# Editing a minibinder against a DNA repair methyltransferase

The target was methylated-DNA--protein-cysteine methyltransferase from Aureispira, or possibly one domain of it. Enzymes of this family repair DNA by transferring a methyl group from a damaged base to one of their own cysteines.

Target sequence: MKTYYNSPIGRFVITGSMQKITSIRIDDTVQNFSGQLAPYMMQCVKELDAYFNEGLEQFSVELDLSQGTKFQQQVWNELLNIPYGRTSTYLKIAEKVSSKRAVRAVGRCVGNNPFAIIAPCHRVIGTDGSLTGFAYGLEAKRLLLELEKSKLYGKQNKLF

The site combined an N-terminal strand and turn (N6 to R11), a loop beginning at D28, and helical surfaces around F52 and from E139 to L147.

The starting design was a 64-residue minibinder: MRQSREDRRLRRRALRRMRRLLRRPDLDPGQREIVEAHRERLRRGHFGRAYYRLLAFLIRRFAQ

Co-folded model of the target and the binder:
């Protein structure tokens, strides 16, 4: 089952099976689909829209992590623990899932994350604060982090 | 929620840039559909500076 969402960083193509999301990635070449969607797929689109437009901080949709190796699943689960508006580091994740020696392997798992936005790989940075990498380019990564910070800032500093 | 004067300026600029992009005969049909969807979204909603920065990035990427 497949649908899409037109986000301000590109068209997300969303796939799902057996009540779980199996992939979320940007592919601007995919054209519009027609057809009925299961409720969990419609909910995923709704939550992505709320993330970009309304500051949604937590997603309720389920991800199919079983497609990954055990190591990949551990890394992707650690991504899910990074709160909105916060960051973690490749080193911190490596220490949690294995040891600090695994930092390069963690970087590859983070970069191959099949669940854009919902498993927030854009929230993982280097210990020196460098962005290092992102599947959709470092400018998009920086802008997503700015988006999350600006919604917190906007809530606190709104002129009314 | 009340929109700032800056937000209204950013909206107008985004709409102008999208209109310019849509006038290109070589714009990919999928990209055209995406841009038209964003034009409609801007007519209906209120957005802050960070959202417009993301949208400006998208527009630049499609213009290349």
């Amino acid at each position: 089952m497949k649908t899409y969402y037109n986000s301000p960083i590109g068209r997300f193509v969303i796939t799902g099976s057996m009540q779980k999301i199996t992939s979320i990635r940007i592919d601007d070449t995919v054209q519009n689909f027609s057809g009925q969607l299961a409720p969990y797929m419609m909910q995923c689109v709704k939550e992505l829209d709320a993330y970009f437009n309304e500051g949604l901080e937590q997603f309720s949709v389920e991800l199919d992590l079983s497609q990954g190796t055990k190591f990949q699943q551990q890394v992707w689960n650690e991504l899910l623990n990074i709160p909105y508006g916060r960051t973690s580091t490749y080193l911190k994740i490596a220490e949690k899932v294995s040891s600090k020696r695994a930092v390069r392997a963690v970087g590859r798992c983070v970069g191959n994350n099949p669940f854009a936005i919902i498993a927030p790989c854009h929230r993982v940075i280097g210990t020196d604060g460098s962005l290092t990498g992102f599947a959709y380019g470092l400018e998009a990564k920086r802008l997503l982090l700015e988006l999350e910070k600006s919604k917190l800032y906007g809530k606190q500093n709104k002129l009314f | 929620m009340r929109q700032s004067r800056e937000d209204r300026r950013l909206r107008r600029r985004a709409l102008r840039r999208m209109r310019r992009l849509l006038r290109r005969p070589d714009l990919d049909p999928g990209q055209r559909e995406i841009v038209e969807a964003h034009r409609e979204r801007l007519r209906r909603g209120h957005f802050g500076r960070a959202y417009y920065r993301l949208l400006a990035f998208l527009i630049r990427r499609f213009a290349q």

Its helix 2 lay against the target's P8, R11 and D28, while helix 3 covered the hydrophobic patch formed by the target's P8, I9, F52, L143 and L147. All structures and binding outcomes here were computed by a model, and none was measured in the laboratory. Every edit refers to the binder, and each variant was made from and compared with the incumbent, the best design up to that point.

## Around the target's N-terminal turn and D28

The first variant carried I34Y and was predicted to bind more weakly than the incumbent. In helix 2, I34 had rested against the target's R11 and D28. The model could not place the tyrosine variant reliably, so no new contacts could be read. An aromatic ring may have been too bulky here.

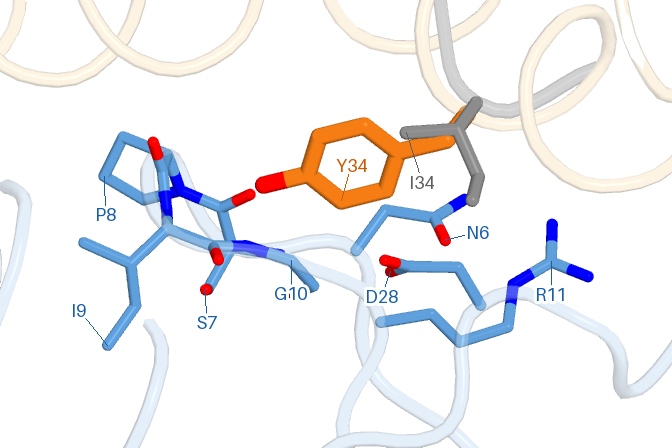
I34Y overlaid on the earlier pose, with the old side chain in gray, the new one in orange and target residues N6 to R11 and D28 in blue. In every panel, a dashed line is a polar contact in that particular model; the text counts only contacts that most of the models share.

After L58M, the model moved binding upward, and the edit was kept. In helix 3, leucine had touched the target's P8 and I9, whereas methionine initially touched only P8. The contacts did not explain the gain, though a flexible, unbranched hydrophobic chain may have fitted the turn more comfortably.

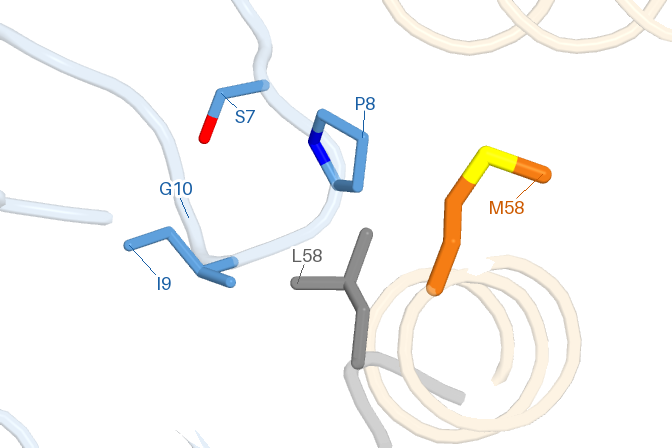
L58M beside the target's S7, P8, I9 and G10.

With Q31K introduced, predicted affinity rose, and this variant became the incumbent. Q31, early in helix 2, had made no lasting target contact. K31 lay against the target's D28 and formed a hydrogen bond with it between backbones. The binder's own D28 also reached target T29, and its E33 bonded to the backbone of target N32. A positive charge near an aspartate plausibly helped, although no salt bridge appeared.

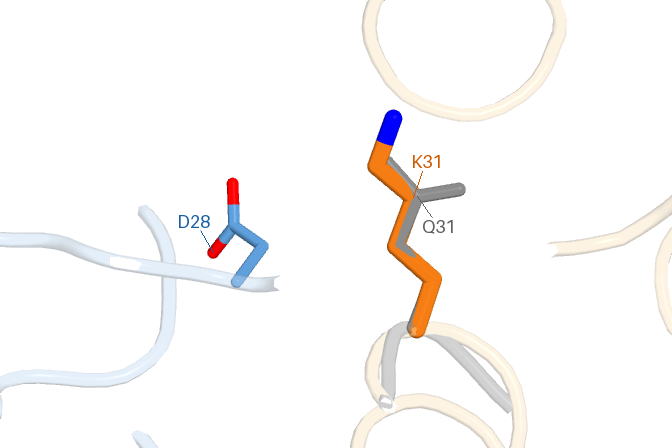
Q31K near the target's D28, with the old binder overlaid on the new pose.

Introduced into helix 3, L55V severely compromised predicted affinity. L55 had both leaned on the target's P8 and shared a backbone hydrogen bond with it. Valine kept neither interaction, and the binder's K31 came away from target D28, although some contacts formed elsewhere. Being shorter and less suited to a helix, valine probably could not hold the same position over the proline.

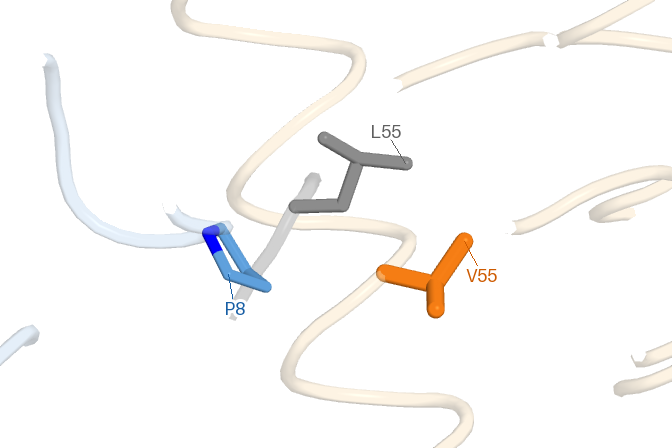
L55V next to the target's P8.

## The binder's connecting loop and the target's strand edge

Once F47Y was in place, the binder was expected to hold the target more loosely. F47, in the loop between helices 2 and 3, had rested on the target's N53, which tyrosine only grazed. Hydrogen bonds from the binder's K31 and E33 also disappeared. The added hydroxyl may have unsettled the ring's position without finding a partner.

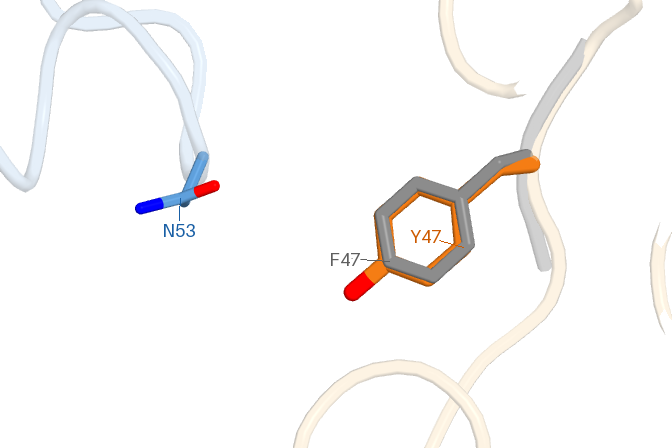
F47Y beside the target's N53, with the old binder overlaid on the new pose.

For F47Y together with G48P, the computed verdict was an impaired binder. This time Y47 stayed against the target's N53, and proline brushed target S150, where the loop glycine had made no regular contact. The binder's D28 and E33 lost their links to target T29 and N32, respectively. Keeping the ring on N53 was evidently not enough.

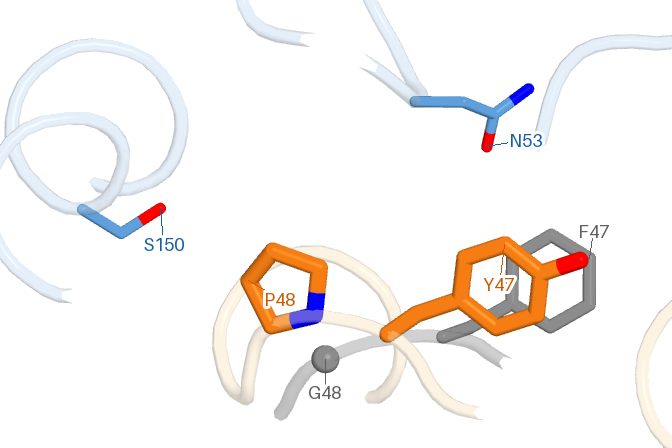
F47Y and G48P with the target's N53 and S150.

The variant combining E33Y and A37G was predicted to bind far more weakly than the incumbent. The binder's E33 had formed a salt bridge with target R11 and hydrogen bonds with target Q31 and N32, while A37 had lightly touched target N6. Neither replacement engaged the target consistently. Removing the charge and placing a flexible glycine in helix 2 could both have been costly, but their effects were not separated.

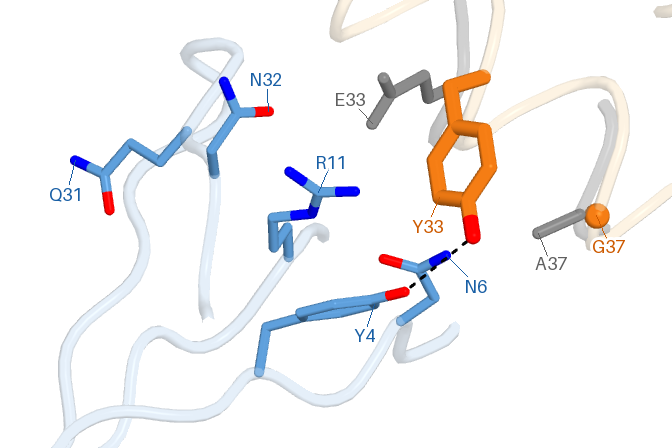
E33Y and A37G among the target's Y4, N6, R11, Q31 and N32.

With G48P alone, modelled binding moved downward. Proline reached the target's L152, a contact that glycine had lacked, but the binder's D28, K31 and E33 each lost an interaction with the target's D28 to N32 stretch. In this sequence, stiffening the loop may have gained a local contact at the expense of the far end of helix 2.

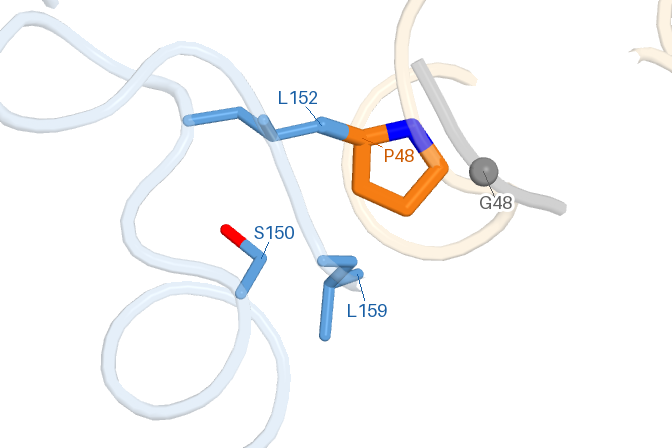
G48P near the target's S150, L152 and L159, with the old binder overlaid on the new pose.

## The target's D28 loop and the hydrophobic patch

With D28A in the binder, computed affinity fell. This aspartate, in the loop before helix 2, had touched the target's T29. Alanine did not, and the backbone bond between binder K31 and target D28 was also lost. The aspartate may have helped to shape the start of the helix, as such residues often do.

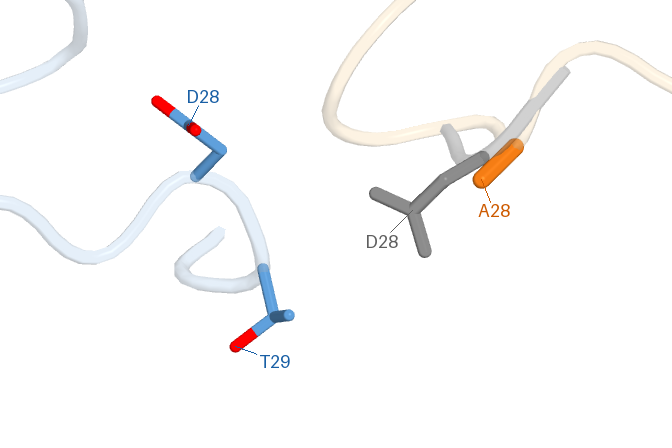
The binder's D28A edit opposite the target's D28 and T29.

Introduced together, D28A and M58R sharply reduced predicted affinity, and the model found no dependable arrangement for the complex. In the incumbent, binder D28 touched target T29, and M58 covered target P8, I9 and G10. Because D28A alone had cost less, arginine probably added to the damage by bringing a charge onto a nonpolar surface.

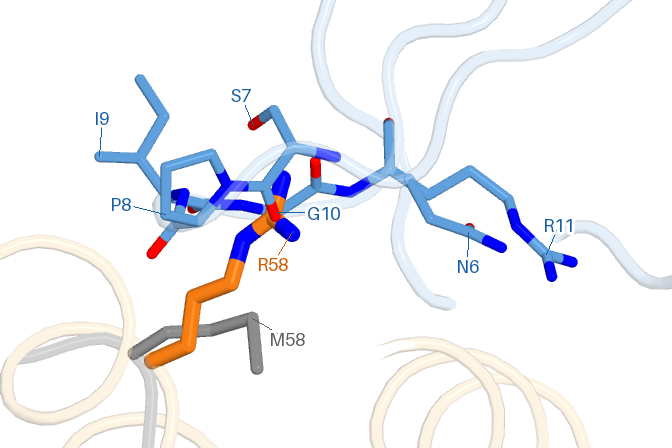
M58R overlaid on the earlier pose, beside target residues N6 to R11.

Once G30A and F57L were made, the binder was predicted to grip more tightly, and both were carried forward. At the start of helix 2, G30 had only skimmed the target, whereas alanine settled against target T29 and Q31. In helix 3, leucine retained phenylalanine's contacts with target E139, A140 and L143. Nearby, binder A50 reached target E146, and binder L54 gained target A140 but left F52. The backbone bond from binder K31 also went. A steadier helix 2 or a closer fit of helix 3 could explain the gain, and neither edit was tested alone.

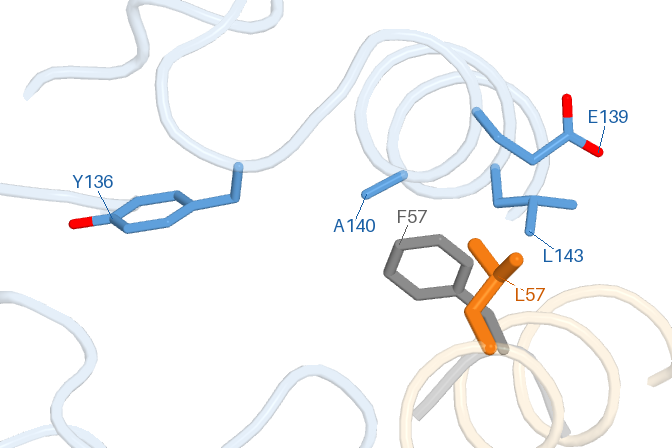
F57L against the target's Y136, E139, A140 and L143.

For I34V with M58F, the predicted verdict was a badly impaired binder. Valine kept the target's R11 and picked up N6, but lost the D28 contact that isoleucine had made. Phenylalanine kept target I9 and G10 but, unlike methionine, missed P8. The binder's A30 and K31 also lost contacts along the target's D28 loop. Either shape change might have disturbed the fit, even though both positions remained hydrophobic.

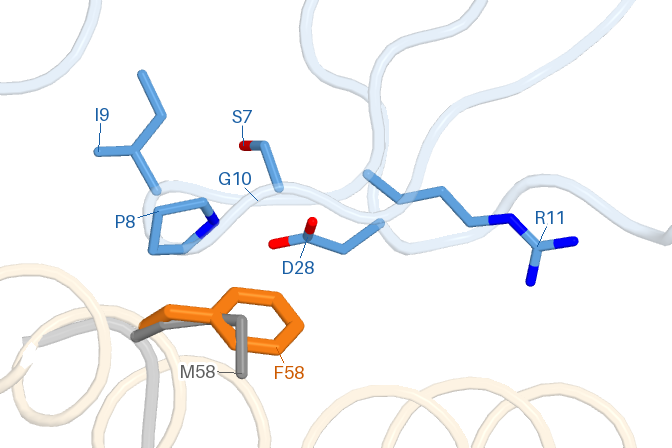
M58F beside the target's S7 to R11 and D28.

The variant with I34W and L55M was modelled as a weaker binder than the incumbent. Tryptophan left isoleucine's partners, target R11 and D28, for N6, P8 and a hydrogen bond to the S7 backbone. M55 still touched target P8 but lacked leucine's backbone bond. The binder shifted, pulling its A30 and K31 off the target's D28 loop. As with tyrosine, a large ring at position 34 seemed hard to accommodate, though L55M may have contributed.

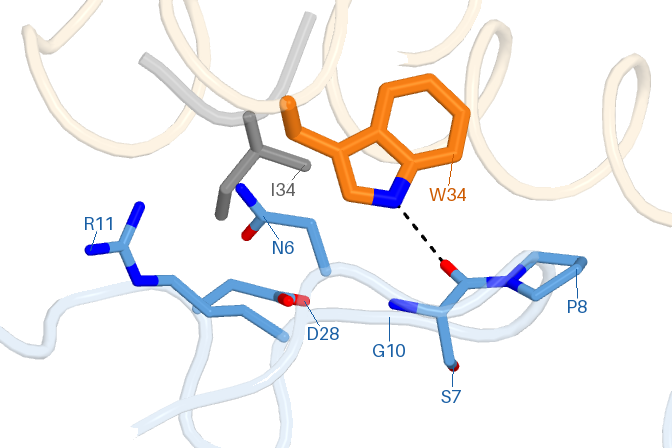
I34W among the target's N6, S7, P8, G10, R11 and D28.

## Along the target's L143 helix

After F47Y and R53L together, predicted binding moved steeply downward. Y47 lay against the target's G154 instead of N53, where phenylalanine had sat. In helix 3, leucine kept arginine's contact with target L143. The binder moved on the surface, gaining a salt bridge from its R49 to target E146, while its A30, K31 and I34 lost contacts with the target's D28 loop.

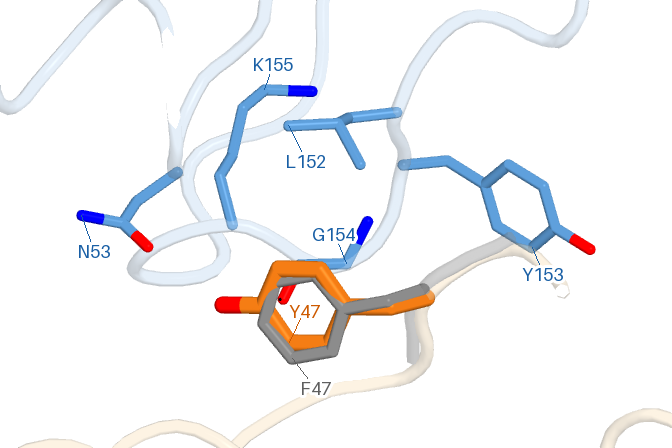
F47Y with the target's N53 and L152 to K155, the old binder overlaid on the new pose.

With R53L by itself, predicted affinity rose, and the edit joined the incumbent. Leucine again touched target L143, and binder R49 again paired with target E146, although binder Y51 lost target F52. A nonpolar side chain probably suited L143 better, and it removed a positive charge from the vicinity of target R142. The comparison also implicated F47Y in the preceding loss.

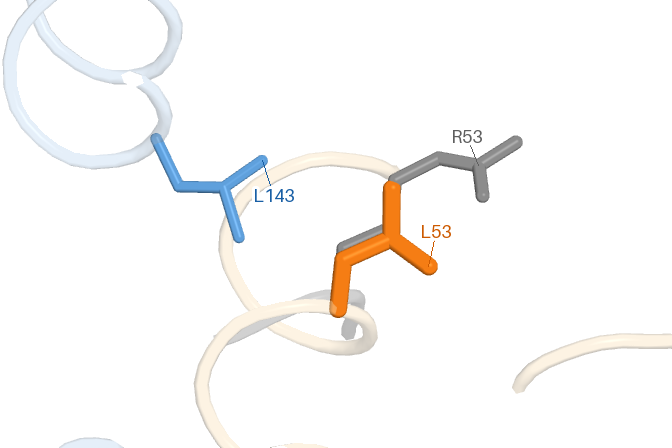
R53L against the target's L143.

## The span from the target's R11 to its L143

Introduced into helix 2, I34Q left predicted affinity about the same, so the incumbent stayed. Isoleucine had touched the target's N6, R11 and D28. Glutamine stayed against R11 and formed hydrogen bonds to the backbones of R11 and D28. Elsewhere, binder R60 lost its salt bridge with target E139. Position 34 thus tolerated a polar side chain of moderate size, perhaps because hydrogen bonding made up for lost nonpolar contact.

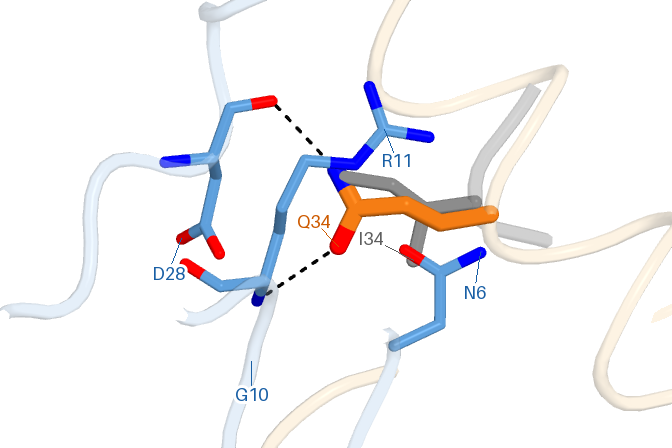
I34Q with the target's N6, G10, R11 and D28.

Once A30K and Y51I were introduced, the binder was expected to attach more loosely. Lysine kept alanine's contacts with target T29 and Q31 and added V30. In helix 3, isoleucine kept tyrosine's contact with target P8 and added F52 and L147. However, binder L55 lost its backbone bond to target P8, and binder M58 left target I9. The broader local contact may have come at the cost of the fit over the turn, though neither edit could be singled out.

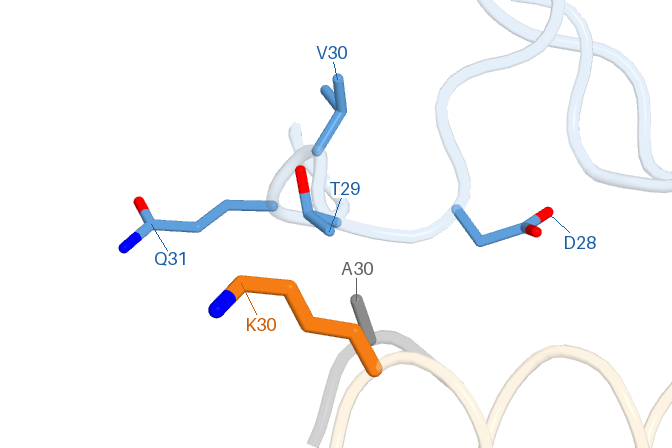
A30K beside the target's D28, T29, V30 and Q31.

For E33K with L53F, the computed verdict was a greatly impaired binder, whose position on the target could not be modelled with confidence. Binder E33 had paired with target R11 and bonded to target Q31, while L53 had rested on target L143. Lysine would be expected to repel R11, and phenylalanine might have crowded the helix contact. Both variants lacking E33 fared much worse, although each carried a second edit.

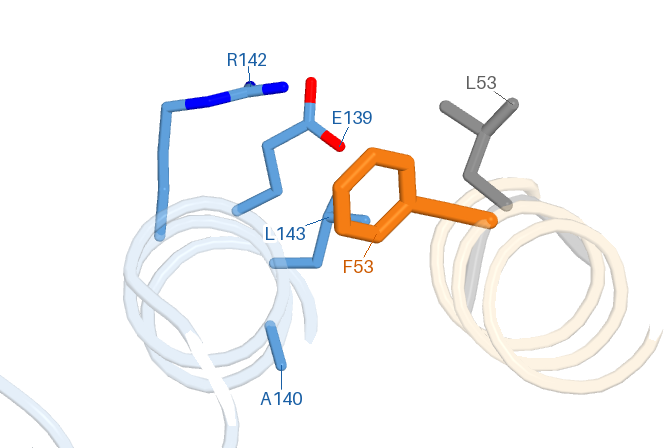
L53F overlaid on the earlier pose, near the target's E139, A140, R142 and L143.

## The target's S7 and the loop around its L152

The variant carrying H38N and G48P was predicted to bind more strongly than the incumbent, and it took over. In helix 2, asparagine preserved histidine's hydrogen bond to the target's S7 backbone while giving up its close fit against N6 and S7. Proline nestled among target L147, S150, L152 and Y153, where glycine had made no lasting contact. Binder A37 and R41 reached target N6 and N53, respectively, though binder L54 and L55 each lost an interaction with target P8. Since G48P had hurt earlier, its value probably depended on H38N or on the edits accepted in between.

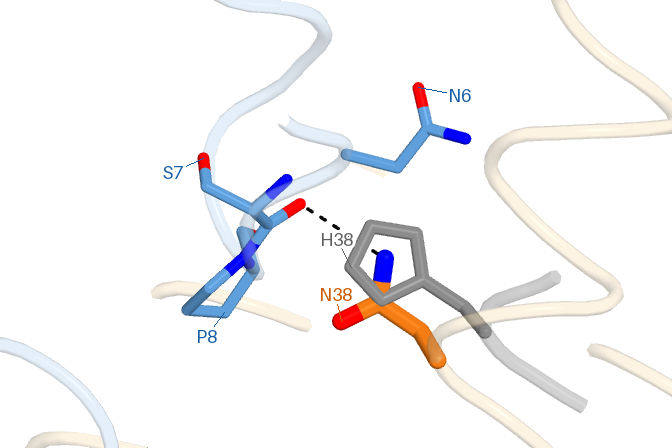
H38N beside the target's N6, S7 and P8.

## The resulting interface

That variant was the best overall, with a confidently modelled interface and far better predicted binding than the starting design. It carried G30A, Q31K, H38N, G48P, R53L, F57L and L58M.

Final sequence: MRQSREDRRLRRRALRRMRRLLRRPDLDPAKREIVEANRERLRRGHFPRAYYLLLALMIRRFAQ

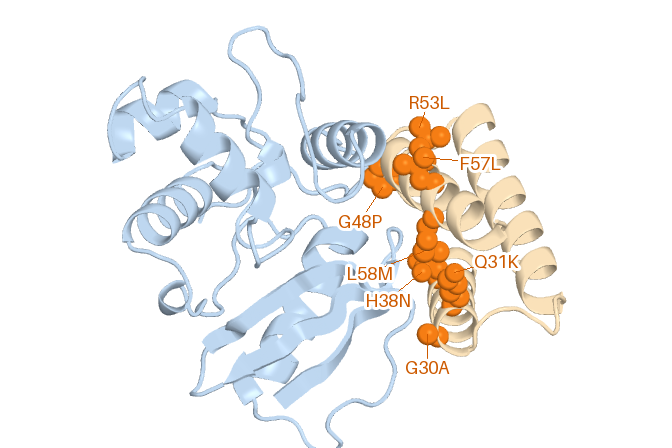
The final complex, with the target in pale blue, the binder in pale orange and the side chains that differ from the start as orange spheres.

The predictions favored a largely aliphatic face on binder helix 3. Leucines at 53, 54 and 57 covered the target's L143 and its neighbors, while L55 and a flexible methionine at 58 covered the turn at target P8. Binder Y51 also met target P8, F52 and N53.

Around this core, the favored design placed opposite charges together: binder E33 with target R11, binder R49 with target E146, and binder R61 with target D28. Helix 2 did best with alanine at 30, lysine at 31 and a medium-sized isoleucine or glutamine at 34, and with aspartate retained at 28 just before it. Phenylalanine was preferred at binder position 47. Proline at 48 was favored only in the later sequence, alongside an asparagine at 38 that bonded to the target's backbone.

The predictions argued against tyrosine at binder positions 34 and 47, valine at 55 and alanine at 28. With less certainty, because the edits came in pairs, they also disfavored replacing E33, putting tryptophan at 34, or putting arginine or phenylalanine at 58. New local contacts often failed to help when the binder lost its hold on the target's N-terminal turn or D28 loop.